User: The target is FMN reductase (NADPH) from Salinisphaera.

Target sequence: MLNIVLIAGSPGIPSRVATAADHVAWRLQEQGATTATFDVNAFDPAALLYADTESPAIRQYLARVAEADAIVIATPVYQSSFSGVLKLLLDPIPQNGLRNKIALPIASGGSPNHLLVLDYALTPVLSALGADSILNGVYVTSSELSRTETGYRIGEAIRARLDDAATELHTRLVGVANAATPASTYRGARDAATLIRRAAG

Starting minibinder: MSEELRKAIIEFLKKYNGKPFGMSELMRLQRELKKKFGKNALVIQMPSVEKPGYSVMLAQDLETDEPFVSSSGEEDIKKALEILYR

A model of the two together, with the target as the first chain:
Amino acid sequence: MLNIVLIAGSPGIPSRVATAADHVAWRLQEQGATTATFDVNAFDPAALLYADTESPAIRQYLARVAEADAIVIATPVYQSSFSGVLKLLLDPIPQNGLRNKIALPIASGGSPNHLLVLDYALTPVLSALGADSILNGVYVTSSELSRTETGYRIGEAIRARLDDAATELHTRLVGVANAATPASTYRGARDAATLIRRAAG
Amino acid sequence: MSEELRKAIIEFLKKYNGKPFGMSELMRLQRELKKKFGKNALVIQMPSVEKPGYSVMLAQDLETDEPFVSSSGEEDIKKALEILYR
């Protein structure tokens, strides 16, 4: 069984980036994945702010991250970067806490000029946490979503990109699971990260 | 505690008729639970083993460790408990 943790870097609802991440979550669940979603409302704000690792909610979050096969990270673009809320959720993760996990970043912003937030702001943080395989991810502009009474709806073109990202993530996860030997698994993870970057596309 | 939390989760789930939740809806549920009860619960969603296209919600009260499983199916309950306690 594949275990996926989704991390929502949005402070509020409705959330554009959470709406985009919904499609990834639904596709992974259809493929048989178990999912756990975390945002700041899963925690006492003081516990996050002051890094209280004895908080039961933080301990459960870190346990789910440790057991996860993949991390889906959804963030708005704030100040040309990922959100401070996302940083608060990433900060408790220990050094190398994302080792042997595949990361799929999703970002939303108002301008196509911010698509590089994934590569230049978020990816270095995920790499520093030990993520060996970071997928190219999906950048969603505000114009690619339409407002509804209760939130947002994604357009068909961005739905296709999100579905492709979910399919790529699932394919990589099944490929890692089928590599049974420790040496093969270890090599495969590093080689997969390299191949994913070169296939960039 | 658990009884009130369990009822709130069941009432929320009635809106979705067993269909899976995305990130947005779990964020909304967590805010409702915090507003109504002042508490956080671990909430996990797994696909139903018994009903294709449906999801099973797993919850655990972080203060009492009491589990909740939104399915009455024996295989769903068995898998849910494996997830919550492993």

Expert: All structures and outcomes here are computed predictions, not measurements.

User: The first trial changes the binder by F21M, G22Y, K34R and L84P. What happens?

Expert: F21, K34 and L84 hydrogen-bond to target Q29, F43 and R64, respectively; G22 grazes target D22. The variant underperforms badly in silico and has no reliable pose. Proline may distort helix 3, or tyrosine may crowd the interface.

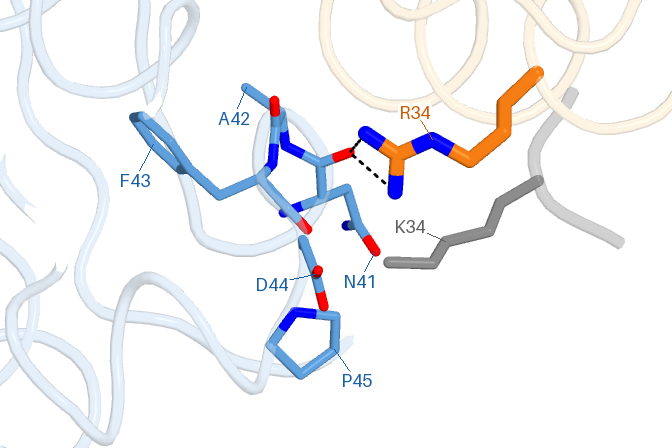
K34R near target N41, A42 and F43, with the old side chain gray, the new orange and target residues blue. These views use one predicted model apiece and draw its polar contacts as dashes; the text follows the consensus of the predictions, so the two can differ.

User: What about M23R, Q45L, I83R and L84D?

Expert: M23 nestles among target L6, A8, A18 and A21. Q45 pairs backbones with target T35, while I83 and L84 bond to target R64. The result is far inferior by the score, with no dependable placement. Burying arginine in a nonpolar patch is one plausible cause.

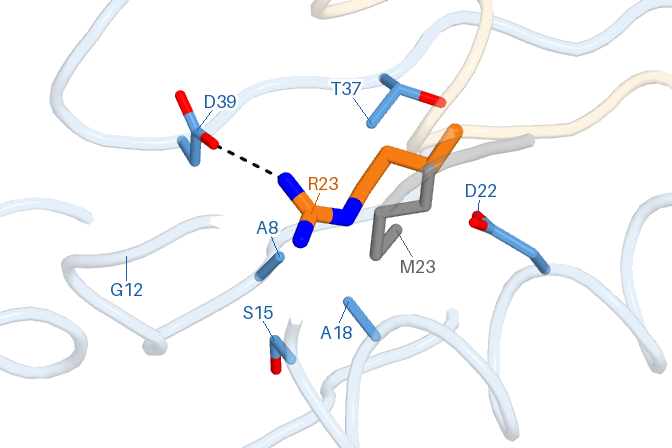
M23R amid target A8, A18 and D22.

User: And L42Y, I44Q, M46L and I83H?

Expert: L42 and I44 lean on target R64, M46 and I83 on target T34. The modelled interface deteriorates sharply. No convincing pose emerges, perhaps because more polar side chains disrupt that packing.

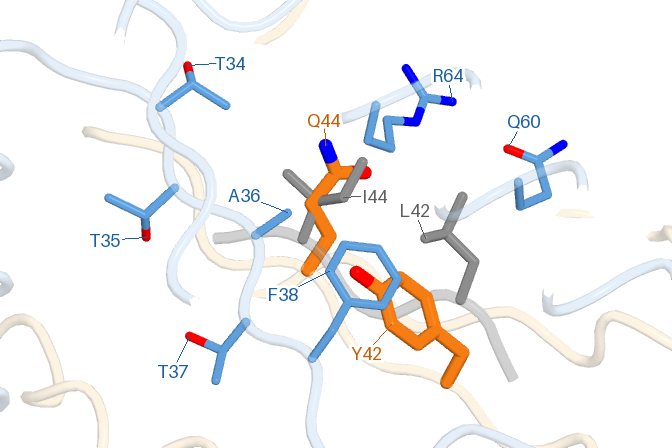
L42Y and I44Q overlaid on the earlier pose, near target F38 and R64.

User: How do Q30H and R31Y fare?

Expert: Q30 touches target A42; R31 contacts target P11, I13 and N41 and forms a salt bridge with D39. The pair outperforms the start in silico and becomes the incumbent. H30 hydrogen-bonds to target D39, Y31 rests on I13, and binder N40 gains a bond to target N41. These may outweigh the lost salt bridge, though neither change is isolated.

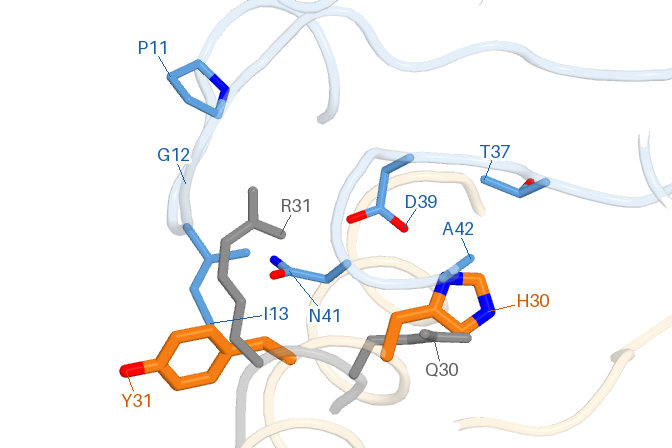
R31Y and Q30H beside target I13, D39 and N41.

User: Next come M27R, R28P, Q45E and L81F.

Expert: M27 and R28 share target I13, Q45 bonds to target Q29 and T35, and L81 meets target L195 and I196. By the model, this variant is much less likely to bind. Its placement is uncertain; proline inside helix 2 and charge at position 27 are both suspects.

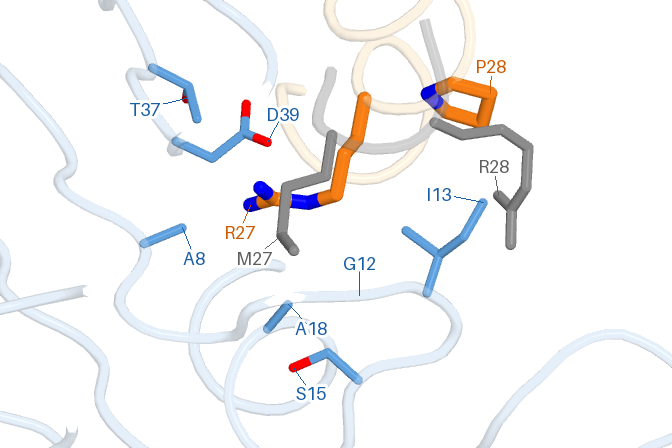
M27R and R28P overlaid on the earlier pose, near target A8 and I13.

User: What follows from H30Q with I77L?

Expert: H30 bonds to target D39, and I77 touches target I196. The score is essentially unchanged, so the incumbent stays. Q30 still lies against target N41 and A42, while L77 has no steady partner. The histidine's hydrogen bond therefore seems dispensable.

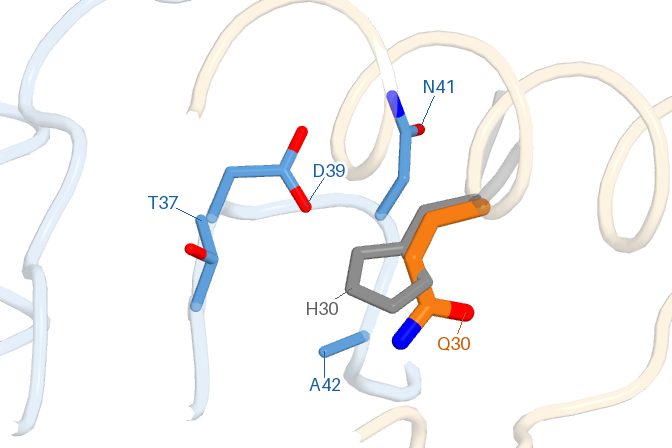
H30Q beside target D39, N41 and A42.

User: Suppose H30Q comes with A8E, R28E and Q60T.

Expert: Besides H30's bond, R28 contacts target I13 and T150, binder Q60 grazes target Q60, and binder A8 has no steady contact. The modelled interface improves, and all four changes carry forward. Q30 now bonds to target T37's backbone, and binder M23 and S24 add packing with target I7 and A18. Helix 2 may sit better, although E28 only skims the target.

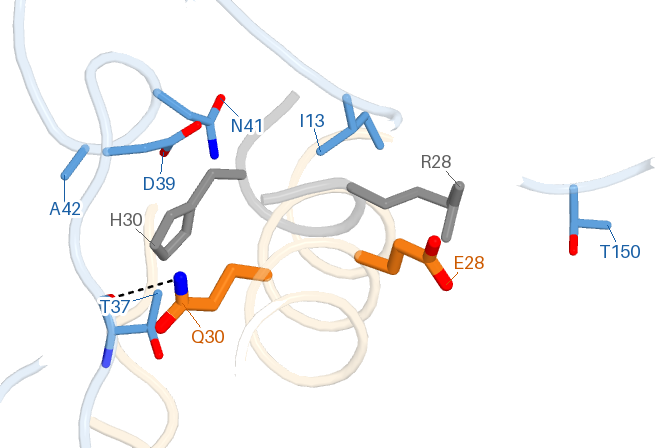
H30Q and R28E with target I13, T37 and T150.

User: What of S24V, M27K, D61S and K79H?

Expert: S24 and D61 bond to target D22 and Q60, M27 covers target A8, I13 and A18, and K79 touches target M1. This set underperforms heavily in silico, without a trustworthy pose. Losing serine's hydroxyl or placing lysine against nonpolar residues could explain it.

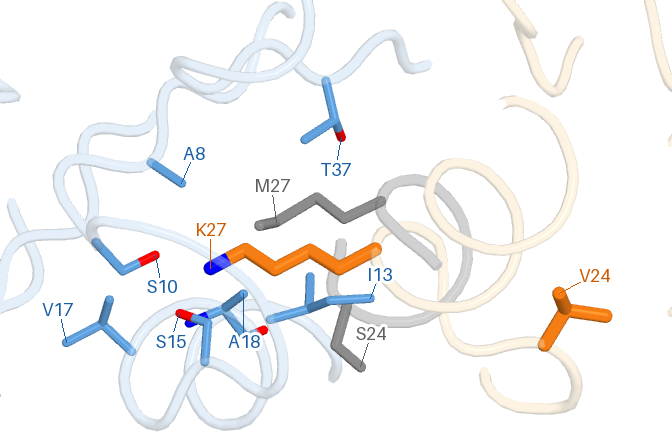
M27K and S24V overlaid on the earlier pose, near target A8, I13 and A18.

User: And I10R, Y31V, I44H and M46S?

Expert: Y31 lies against target I13 and by now bonds to D39. M46 contacts target T34, while I10 and I44 make only glancing contact. Predicted binding becomes far less likely, and the pose is unresolved. The shorter valine and serine may leave gaps.

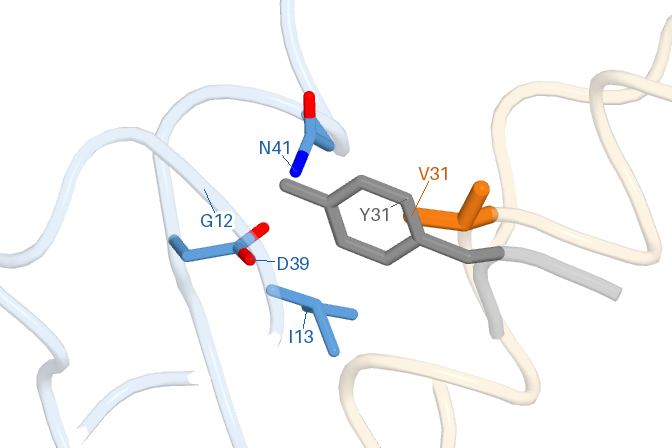
Y31V near target I13, D39 and N41.

User: How about R6L, G22H, Q30L and R86K?

Expert: R6 and G22 brush target A199 and D22; Q30 and R86 hydrogen-bond to target T37 and N3. By the score, the variant is greatly inferior. It has no reliable placement, possibly because leucine cannot keep glutamine's bond or histidine needs more room than glycine.

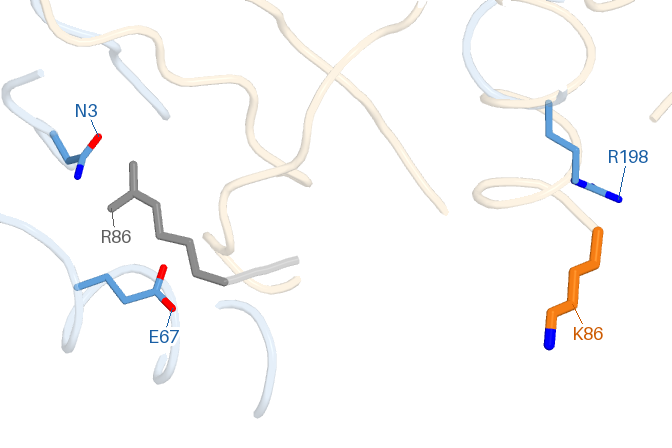
R86K overlaid on the earlier pose, near target N3 and E67.

User: What do Y31L, L62V, L81F and L84E do?

Expert: Y31 and L84 bond to target D39 and R64, L62 sits against target A42, A57 and Q60, and L81 meets target I196. The modelled interface deteriorates severely, leaving no credible pose. Losing tyrosine's ring and hydroxyl may contribute.

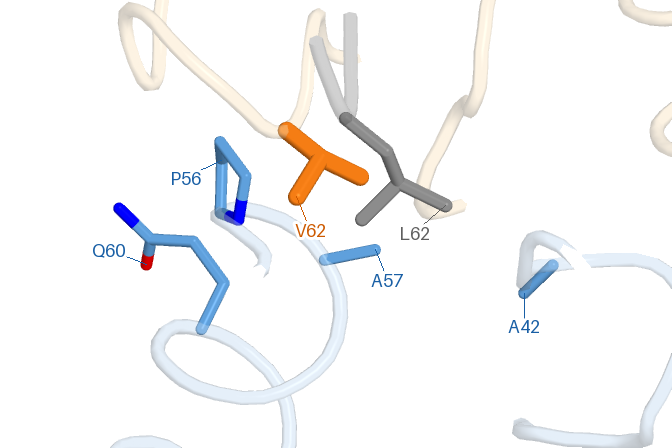
L62V beside target A42, A57 and Q60.

User: Consider G22T, L26M, M27R and L84F.

Expert: G22 skims target D22, L26 touches target T35, M27 covers target A8 and I13, and L84 bonds to target R64. In silico, the combination underperforms by a wide margin, with uncertain placement. Every variant with positive charge at position 27 has fared similarly, suggesting a nonpolar preference, though other changes always accompany it.

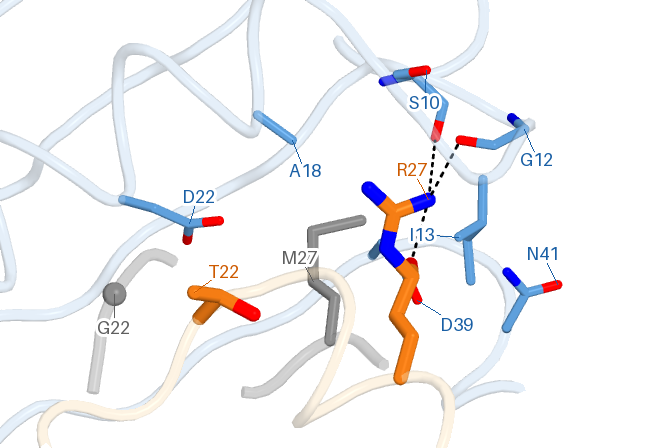
M27R and G22T with target I13, A18 and D22.

User: What happens with E28D, N40H, L62M and E63Q?

Expert: N40 bonds to target A42, L62 spans target A42, A57 and Q60, and both glutamates are peripheral. The design is far inferior by the score. H40 loses the bond, M62 packs against target A57 alone, and binder D61 lets go of target Q60. These loops may depend on a close fit.

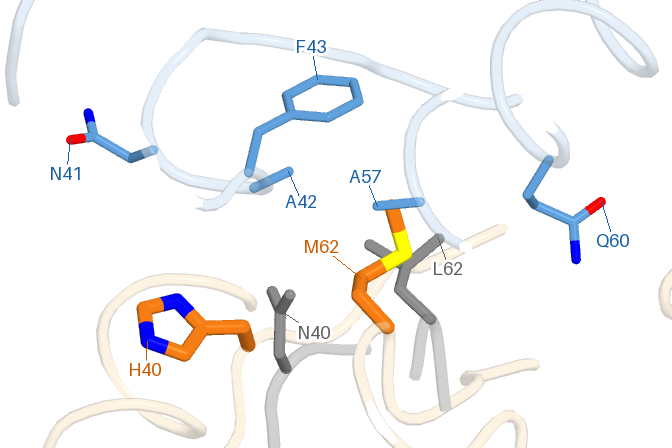
L62M and N40H near target A42, A57 and Q60.

User: And I10R, T60S, V69N and I77E?

Expert: Only I77 packs appreciably against the target, at I196 and A200. The model rates binding much less likely. The pose shifts, and none of the new residues holds a steady contact. Polar replacements for hydrophobic residues may disturb the binder's own core.

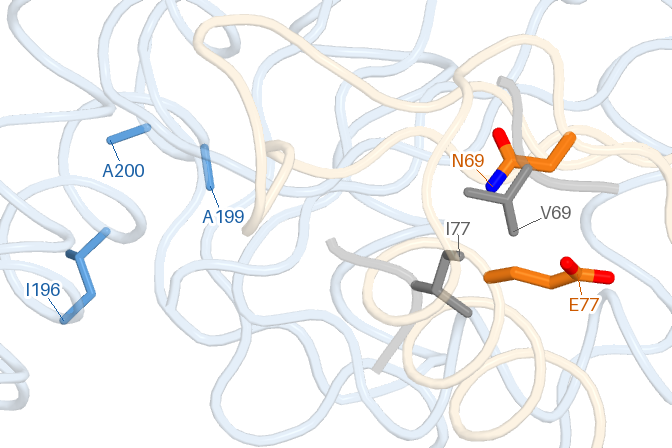
I77E and V69N with target I196, A199 and A200.

User: How do F21L, L29I, A41L and I77A fare?

Expert: F21's backbone bonds to target Q29 and I77 touches target I196 and A200; L29 and A41 lack steady contacts. This variant is superior by the score and becomes the incumbent. The F21 and I77 contacts disappear, while binder M46 and P47 gain packing on target M1 and A33. The contacts alone do not clearly explain the gain; internal repacking might.

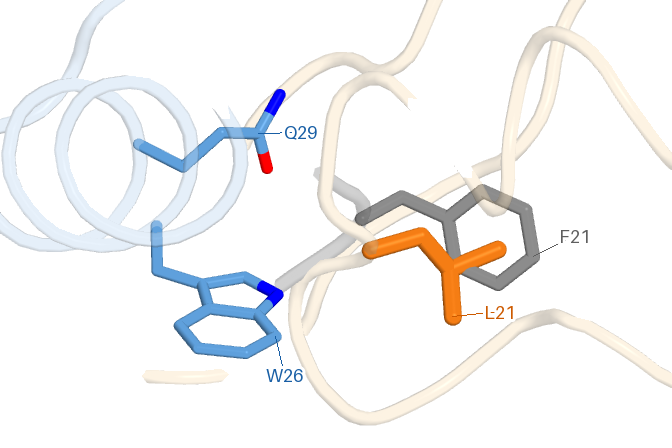
F21L beside target W26 and Q29.

User: What about G22S, M23F, T60E and L84F?

Expert: M23 fills the patch around target L6, I7, A8, A18 and A74. L84 bonds to target R64, and G22 and T60 touch the target only lightly. The modelled interface deteriorates greatly. Although E60 forms a salt bridge with target R64, F84 loses its bond, and F23 no longer reaches target I7, A8, A18 or A74. A rigid ring probably fits less well than flexible methionine.

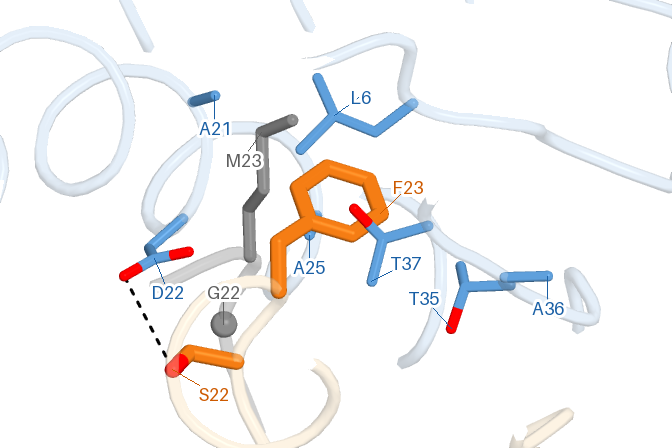
M23F and G22S near target L6, A21 and D22.

User: Which design is best overall?

Expert: The incumbent, which far outperforms the start in silico. It carries A8E, F21L, R28E, L29I, R31Y, A41L, Q60T and I77A.

Final sequence: MSEELRKEIIEFLKKYNGKPLGMSELMEIQYELKKKFGKNLLVIQMPSVEKPGYSVMLATDLETDEPFVSSSGEEDAKKALEILYR

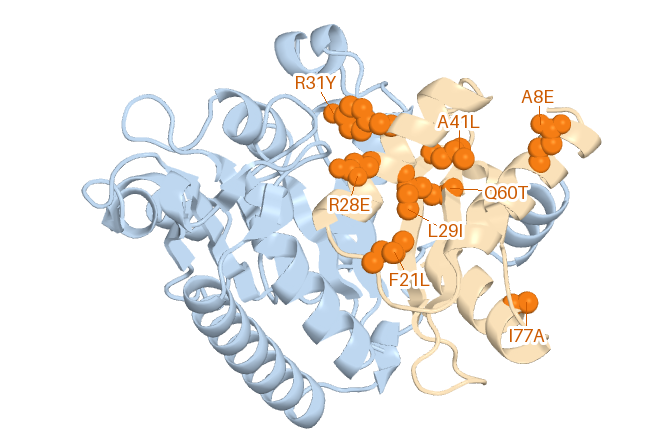
The final complex, with the target pale blue, the binder pale orange and side chains that differ from the start as orange spheres.

User: What does this target want from a binder?

Expert: The predictions favor a helix that lays flexible, nonpolar M23 and M27 over target A8, A18 and their neighbors. Hydrogen bonds surround them: from small, polar S24 to target D22, from Q30 to target T37, and from Y31 to target D39, with its ring against I13.

Beside the helix, they favor a strand pairing with target T35 through Q45's backbone, flanked by hydrophobic L42, M46 and P47. Binder N40 and L62 fit around target A42, and the backbones of I83 and L84 engage target R64.

The predictions disfavor positive charge at binder positions 23 and 27, a ring at 23, proline in helices, polar replacements for hydrophobic residues, and replacing G22, Y31, L62 or L84. Because the changes come in groups, each of these preferences remains an inference.